Target, an antibiotic biosynthesis monooxygenase from Desulfobacterales (possibly one domain of it): MVGLELRILLEKEKRKEFLQAFDLLSKPQDKNDACVQKTLYENVGEDGRFIWVERWKDLKALKNYLISDHYRSLLGVIEVLGELEDMQLVEFKASFDH

Starting antibody Fv, numbered sequentially along each chain: VH: EVQLVESGGGLVQPGGSLRLSCAASGFTGVLYNVHWVRQAPGKGLEWVARIIYQAGSPRYADSVKGRFTISADTSKNTAYLQMNSLRAEDTAVYYCSRRTNINNKISAVWGQGTLVTVSS VL: DIQMTQSPSSLSASVGDRVTITCRASQDITNELAWYQQKPGKAPKLLIYSASSLQSGVPSRFSGSRSGTDFTLTISSLQPEDFATYYCQQYRRSPWTFGQGTKVEIK

This is the structural model for those sequences.
């Protein structure tokens, strides 16, 4: 199982709008269950920082997603509401998550 | 341990072009973010550009917009800085850097630098 | 763009001295400031991140602090290997910007 981590910086006045966008974009639209989970973390104590995490079955499915229109739409929302600071692909192990 | 190695520097005439490479080794993942920072002789550090692979538009310093293009080839774990319309003020040591945010700890990896000299 | 005003531009000090270097950001950058050490012919080395967090492997004589948009790097007891140029960097917003540097020289 593999993950996508997006580190996002928002201006304070964009937080509410961003949370609404996450809610809309995290809903399943894929008839294939290759994307297992989408989660949004907010960094407590660091103003406006978020981590958007997606869990995928395997790297092939994730790579296909990264060239998809859905992923481009996600990036577009991030660029309108804030700034993407970093992106990482991670391998999930049984007892440890990055 | 991650190591970054820059290459492609050299002497070039004003108006010329040069492509810098930033190759990663000892890296178990894919190189997804790269920054270029330069330092003119006897001067301070100047951020030049960054790319986050498959994530948004690249970003550039105003001093290089329209002349420099940053790109990446993740199959080779290498980032590139294409420098066109070079000027004397682009003479500098060019460093690539990768920053990571693991468990809210920021770590920085810098290459050793490659010298670009723009002179007649 | 966020301007970083670093001072002093140079200083002379003896081994054992306490050294203080300051940076002021032109606007709020929260705690998103780093300090670097650079020796001639070498790449910059990260010392401090998030204004006050010590990078792994950096001696505890280095410390950083923040008061609003004013940031301070302190070397509590200068050692021979600390003679170098020091830079601050904000990473709150692109373009990332650096202070102009502080050269610490032997007295």
């Amino acid at each position: 199982m593999v993950g996508l981590e997006l580190r996002i910086l928002l201006e304070k006045e964009k937080r509410k709008e961003f949370l609404q966008a996450f809610d809309l974009l995290s809903k399943p639209q894929d008839k294939n269950d290759a994307c297992v989970q989408k989660t949004l973390y907010e960094n407590v104590g660091e103003d406006g920082r978020f981590i958007w995490v997606e869990r995928w079955k395997d790297l092939k499915a994730l790579k296909n997603y990264l060239i998809s229109d859905h992923y481009r739409s996600l990036l577009g929302v991030i660029e309108v509401l804030g700034e993407l600071e970093d992106m990482q692909l991670v391998e999930f192990k049984a007892s440890f998550d990055h | 341990e991650v190591q970054l190695v820059e290459s492609g520097g050299g002497l070039v005439q004003p108006g010329g072009s040069l492509r810098l490479s930033c190759a990663a080794s000892g890296f178990t993942g894919v190189l997804y973010n790269v920054h270029w920072v330069r330092q003119a002789p006897g001067k301070g550090l100047e951020w030049v550009a960054r790319i986050i692979y498959q994530a948004g538009s690249p970003r550039y310093a105003d001093s290089v917009k329209g002349r420099f293009t940053i790109s990446a080839d993740t199959s080779k774990n290498t980032a590139y800085l294409q420098m066109n319309s070079l000027r004397a003020e682009d003479t500098a040591v060019y460093y690539c850097s990768r920053r990571t945010n693991i468990n809210n700890k920021i770590s920085a990896v810098w290459g050793q630098g490659t010298l670009v000299t723009v002179s007649s | 763009d966020i301007q970083m005003t670093q001072s002093p531009s140079s200083l002379s000090a003896s081994v054992g001295d306490r050294v203080t270097i300051t940076c002021r950001a032109s606007q709020d950058i929260t705690n998103e400031l780093a300090w670097y050490q650079q020796k001639p012919g070498k790449a910059p080395k990260l010392l401090i991140y998030s204004a006050s967090s010590l990078q792994s492997g950096v001696p505890s004589r280095f410390s950083g602090s923040r008061s609003g948009t004013d940031f301070t790097l302190t070397i509590s007891s200068l050692q021979p290997e600390d003679f170098a140029t020091y830079y601050c960097q904000q990473y709150r917003r692109s373009p990332w910007t650096f202070g102009q540097g502080t050269k610490v020289e032997i007295k």

The site centers on the target's strand from Glu83 to Glu91, which mixes acidic and hydrophobic side chains. Around it lie Leu4, Arg7, Leu9 and Arg49 on other strands, Glu46 in a loop, and helical residues from Leu59 to Glu79. All structures and outcomes here are computed, and none has been confirmed by experiment.

The first design is heavy-chain R50L, replacing a CDR-H2 arginine that only grazes the target's Glu83 and Leu84. Predicted binding declines, and no reliable pose emerges. Such light contact hardly explains this, though a positive charge may suit the acidic surroundings.

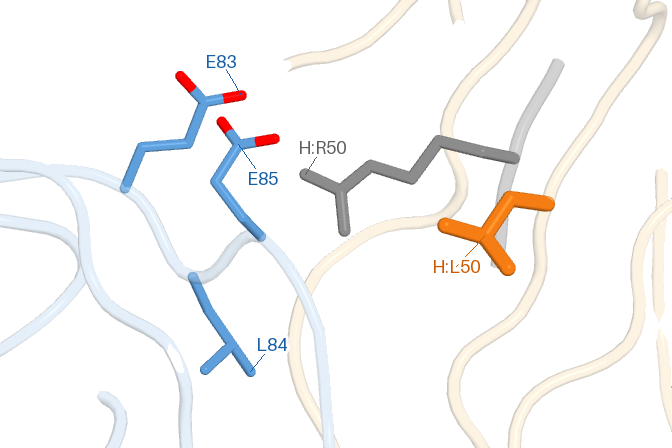
Heavy-chain R50L near Glu83, Leu84 and Glu85, with the old side chain gray, the new one orange and target residues blue. The close-ups each come from a single predicted structure, whose polar contacts are dashed; a bond that most other predictions lack is treated as absent in the text.

Next is heavy-chain T100L + light-chain R93D. Thr100 brushes the target's Gln88, while Arg93 has no lasting contact. The modelled complex appears about as stable as the starting one. The pose shifts, Leu100 finds no partner, and Asp93 forms a salt bridge with the target's Arg49 but sits near Glu85, so attraction and repulsion may cancel.

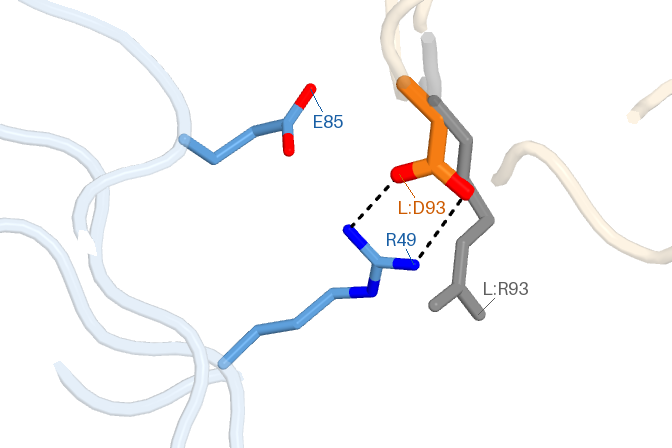
Light-chain R93D with the target's Arg49 and Glu85, the old binder overlaid on the new pose.

Light-chain R93N puts a neutral amide at the same unengaged CDR-L3 position. Predicted affinity roughly matches the starting design's. Asn93 hydrogen-bonds to the target's Arg49, but an exposed bond like this may gain little over one to water.

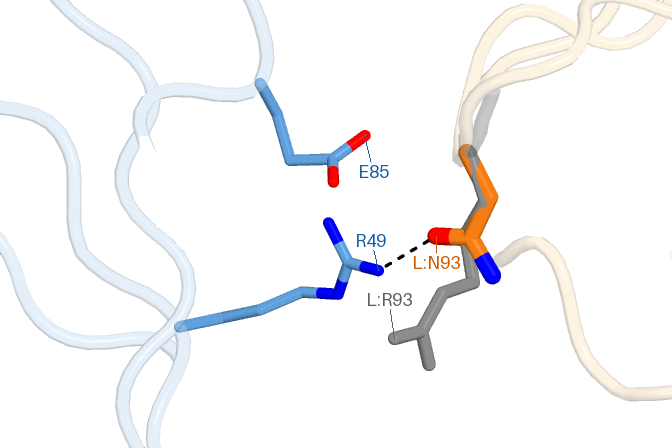
Light-chain R93N with the target's Arg49 and Glu85, the old binder overlaid on the new pose.

Heavy-chain G29S + V30I changes two CDR-H1 residues that have no consistent target contact. Predicted binding holds steady. Ile30 packs against the target's Leu59, Lys63 and Leu89, and Ser29 skims the first two, yet the added contact brings no evident benefit.

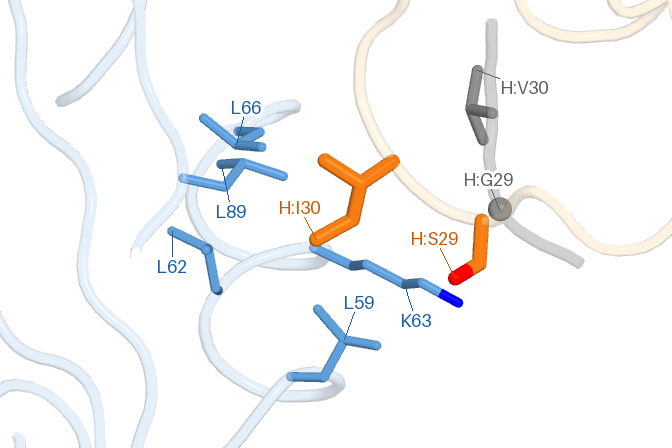
Heavy-chain G29S + V30I by the target's Leu59, Leu62, Lys63, Leu66 and Leu89, with the old binder overlaid.

In heavy-chain N33I + light-chain Y91S, the outgoing Asn33 hydrogen-bonds to the target's Asp86, and Tyr91 has no regular partner. The modelled complex appears more stable, making this the working design. Ile33 only grazes Asp86 and Ser91 stays unengaged, but the pose shifts. Heavy-chain Leu31 now packs against the target's Leu4, while heavy-chain Asn101 and Asn103 gain backbone hydrogen bonds with Leu89 and Gln88, respectively. The new seating probably explains the gain, which cannot be assigned to either replacement alone.

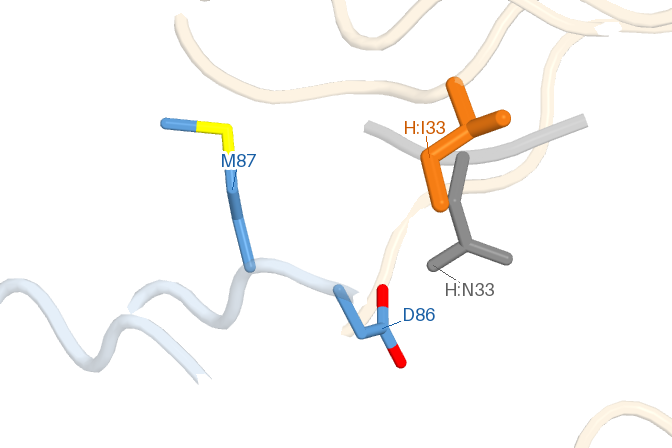
Heavy-chain N33I beside the target's Asp86 and Met87.

Light-chain R93L replaces an arginine that now lightly touches the target's Leu9, Arg49, Glu83 and Glu85. Predicted affinity falls below the working design's. Leu93 just reaches Glu11 and Glu83, and heavy-chain Val30 and Leu31 lose some packing. Since aspartate and asparagine are tolerated in the earlier background, this charged patch may simply prefer a polar neighbor.

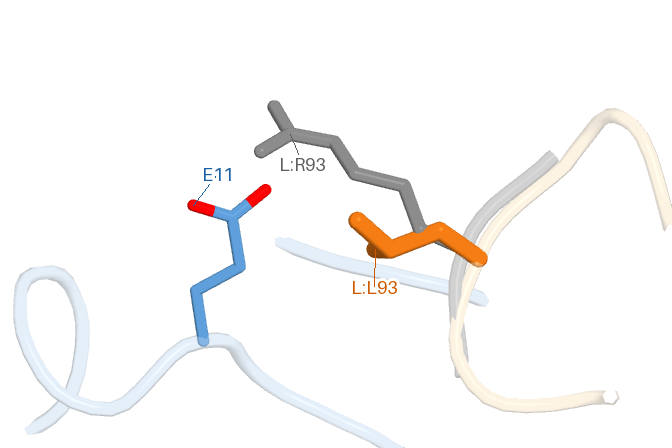
Light-chain R93L near the target's Glu11, the old binder overlaid on the new pose.

Heavy-chain N101R alters a CDR-H3 residue that rests against the target's Gln88 and pairs backbone to backbone with Leu89. Predicted binding improves, and the replacement is carried forward. Arg101 keeps both contacts and adds a salt bridge to Asp86, which apparently outweighs having the target's Arg7 nearby.

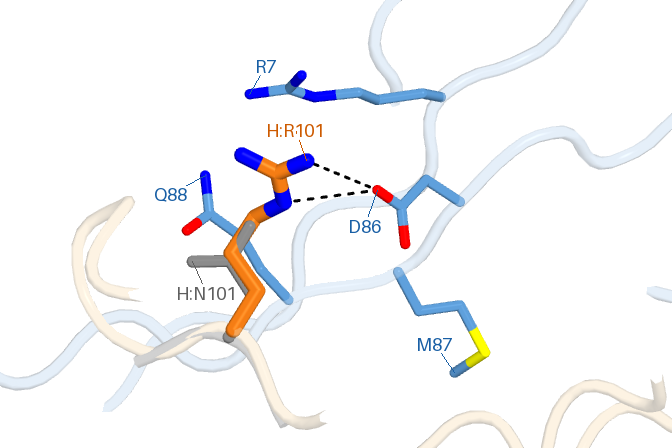
Heavy-chain N101R with the target's Arg7, Asp86, Met87 and Gln88.

Heavy-chain S57G removes a CDR-H2 hydroxyl that hydrogen-bonds to the target's Glu79. The modelled complex appears far less stable than the working design's, with no dependable pose. Losing that bond and making the loop more flexible could both contribute.

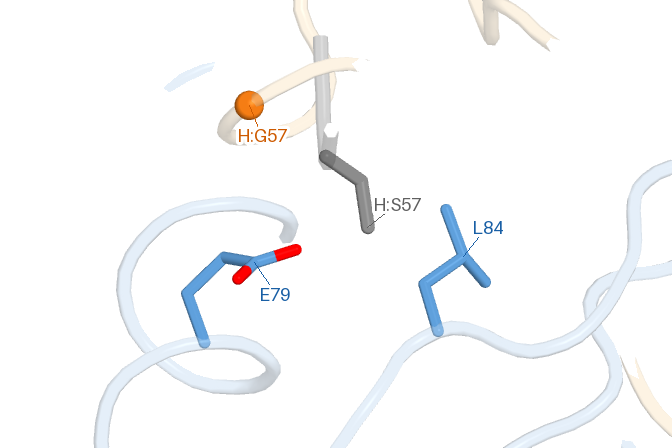
Heavy-chain S57G near the target's Glu79 and Leu84.

Now take heavy-chain R50K + N103L. Arg50 hydrogen-bonds to the backbone of the target's Leu84, while Asn103 makes hydrogen bonds involving backbone atoms with Gln88, Leu89 and Glu91, and packs against Glu91. Predicted affinity drops sharply, and the pose is uncertain. Lysine may not reproduce arginine's bonding geometry, and leucine may unsettle the strand pairing, but the two effects cannot be separated.

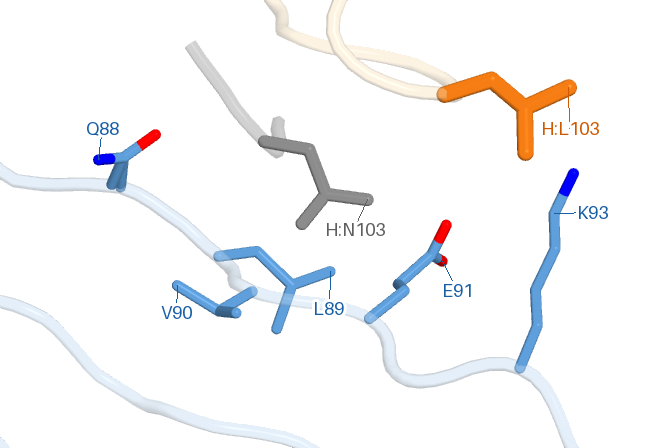
Heavy-chain N103L overlaid on the earlier pose, beside the target's Gln88, Leu89, Val90, Glu91 and Lys93.

In heavy-chain I52F + light-chain T30N, Ile52 starts out against the target's Leu84 and Met87, and Thr30 has no steady partner. Predicted binding improves, so both enter the working design. Phe52 covers the whole stretch from Leu84 to Met87, and heavy-chain Arg50 gains a salt bridge to Glu83. Asn30 remains unengaged, which makes the broad ring the likelier contributor, though it is not tested alone.

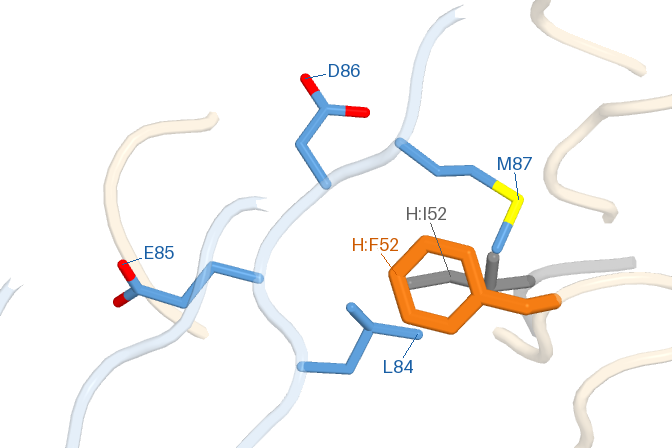
Heavy-chain I52F against the target's Leu84, Glu85, Asp86 and Met87.

Heavy-chain G29L + light-chain E32R replaces a glycine with no target contact and a CDR-L1 glutamate that pairs with the target's Arg7 while lying near Asp86. The modelled complex appears much less stable. Leu29 finds no partner, and Arg32 bridges to Glu85 but approaches Arg49. The pose shifts, pulling heavy-chain Leu31 off Leu4, Met87 and Leu89. Losing that packing and the Arg7 pair plausibly accounts for the drop.

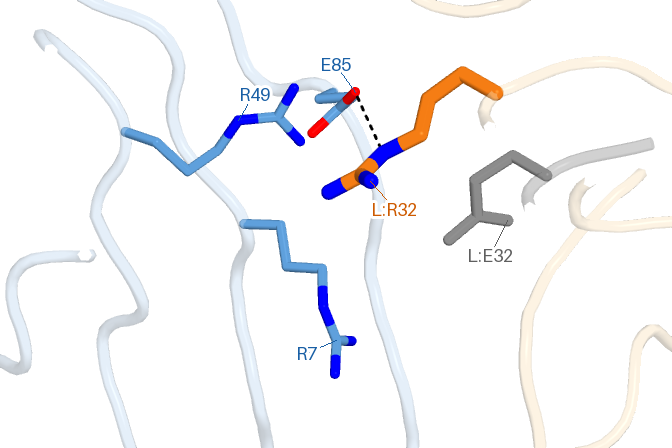
Light-chain E32R with the target's Arg7, Arg49 and Glu85.

With heavy-chain L31G + Y32F, the outgoing leucine nestles among the target's Leu4, Leu66, Met87 and Leu89, whereas the tyrosine has no lasting contact in this pose. Predicted affinity decreases. Gly31 and Phe32 each merely graze Met87, probably leaving that hydrophobic patch poorly covered.

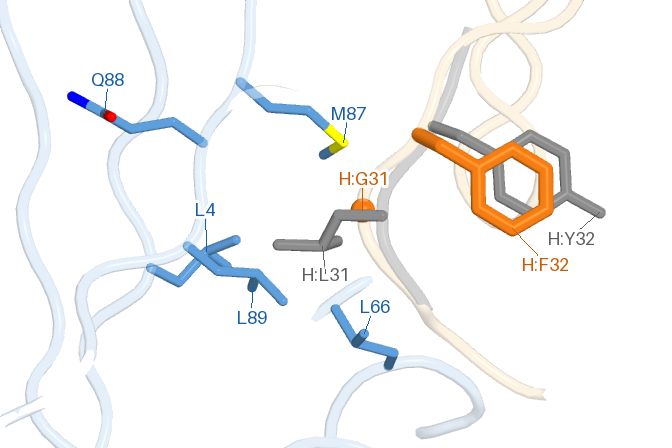
Heavy-chain L31G + Y32F by the target's Leu4, Leu66, Met87, Gln88 and Leu89.

Light-chain R92Y + S94A changes CDR-L3, where Arg92 forms a salt bridge with the target's Glu46 but lies against the like-charged Arg49, and Ser94 brushes Glu83. Predicted binding is about unchanged, and the working design stays. Tyr92 packs against and hydrogen-bonds to both Glu46 and Arg49, while Ala94 skims Glu83 and Glu85. It looks like an even trade of mixed electrostatics for neutral contacts.

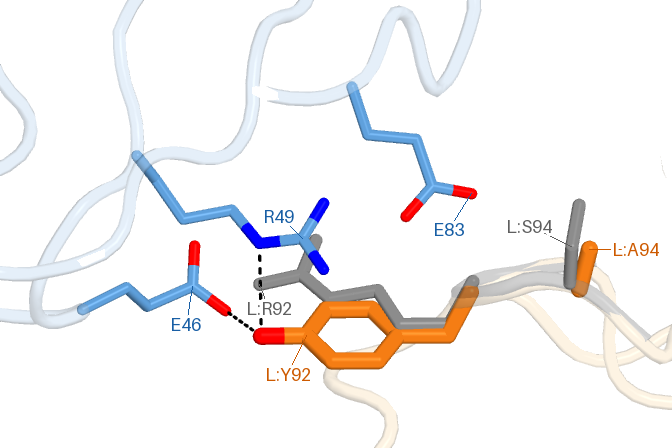
Light-chain R92Y + S94A with the target's Glu46, Arg49 and Glu83.

Light-chain E32R + S94A combines two replacements already seen, at the glutamate paired with the target's Arg7 and the serine grazing Glu83. The modelled complex appears less stable. Arg32 bridges to Asp86 but now faces Arg7, and Ala94 still only grazes Glu83. Both designs containing E32R fare worse, suggesting that Arg7 needs its acidic partner.

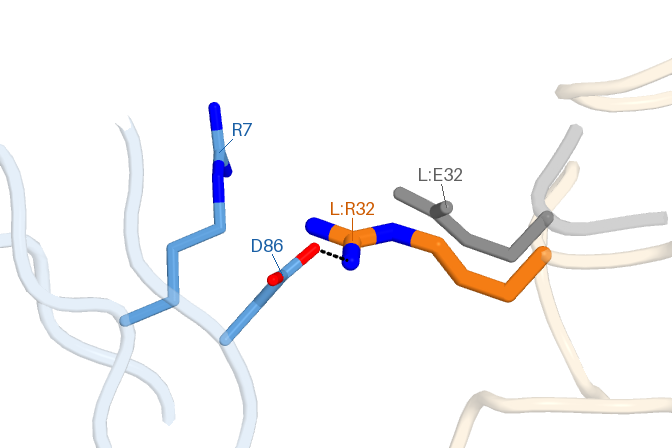
Light-chain E32R with the target's Arg7 and Asp86.

In heavy-chain I33L + R59L, Ile33 has only marginal contact with the target's Asp86, while Arg59 forms salt bridges with Glu79 and Glu83. Predicted affinity goes down. Leu33 loses contact, and Leu59 keeps only packing against Glu83. The heavy-chain links from Arg50 to Glu83 and Ser57 to Glu79 also disappear, and new contacts elsewhere in CDR-H2 apparently cannot replace this polar network.

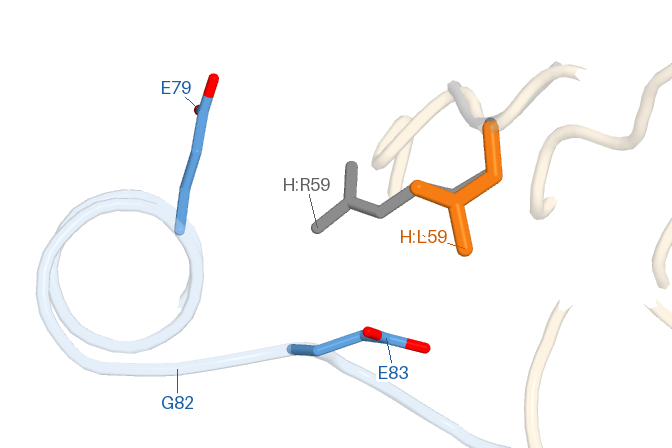
Heavy-chain R59L near the target's Glu79, Gly82 and Glu83.

Heavy-chain Y32F alone removes the hydroxyl from a tyrosine with no consistent target contact. Predicted binding stays level, and Phe32 is equally unengaged. This points to L31G as the cause of the decline when the two are combined.

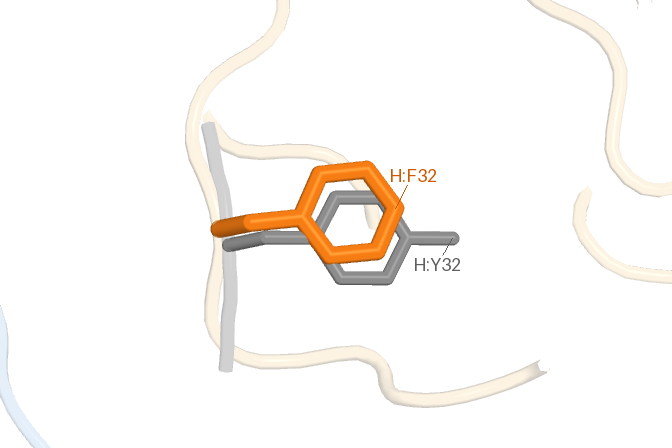
Heavy-chain Y32F, with no target residue close enough to draw.

Heavy-chain F52I + R101N restores two starting residues, replacing the ring that lies along the target's Leu84 to Met87 and the arginine paired with Asp86. The modelled complex appears far less stable. Ile52 reaches only Leu84 and Met87, and Asn101 keeps its Gln88 and Leu89 contacts without the salt bridge. Heavy-chain Arg50 also loses its bridge to Glu83. The size of the drop is consistent with both positions contributing.

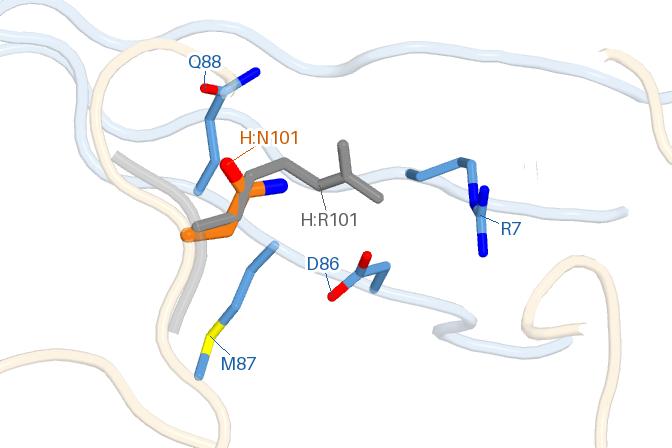
Heavy-chain R101N with the target's Arg7, Asp86, Met87 and Gln88.

The best design overall carries heavy-chain N33I + I52F + N101R and light-chain T30N + Y91S. It is predicted to bind far better than the start, with moderate confidence in the modelled interface.

Its sequence is: VH: EVQLVESGGGLVQPGGSLRLSCAASGFTGVLYIVHWVRQAPGKGLEWVARIFYQAGSPRYADSVKGRFTISADTSKNTAYLQMNSLRAEDTAVYYCSRRTRINNKISAVWGQGTLVTVSS VL: DIQMTQSPSSLSASVGDRVTITCRASQDINNELAWYQQKPGKAPKLLIYSASSLQSGVPSRFSGSRSGTDFTLTISSLQPEDFATYYCQQSRRSPWTFGQGTKVEIK

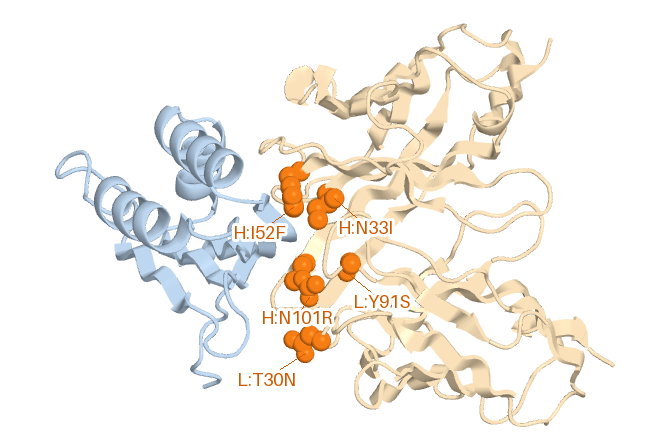
The final complex, with the target pale blue, the binder pale orange and side chains that differ from the start as orange spheres.

For this target, the predictions favor a binder that follows the Glu83 to Glu91 strand and complements its acids. On the heavy chain, that means arginines at 50 and 59 for Glu83 and Glu79, a serine at 57 for Glu79, and an arginine at 101 joining Arg99 at Asp86. CDR-H3 pairs with the backbone around Leu89, with Asn103 best retained. Hydrophobic bulk is favored at heavy-chain 31, where leucine covers Leu4, Leu66, Met87 and Leu89, and probably at 52, where phenylalanine lies along the strand.

On the light chain, the predictions favor glutamate at 32 for the target's Arg7 and a polar residue at 93, while 92 appears to accept arginine or tyrosine. They argue against leucine in place of the arginines that face charged patches, glycine at heavy-chain 31 or 57, and reversing the charge at light-chain 32.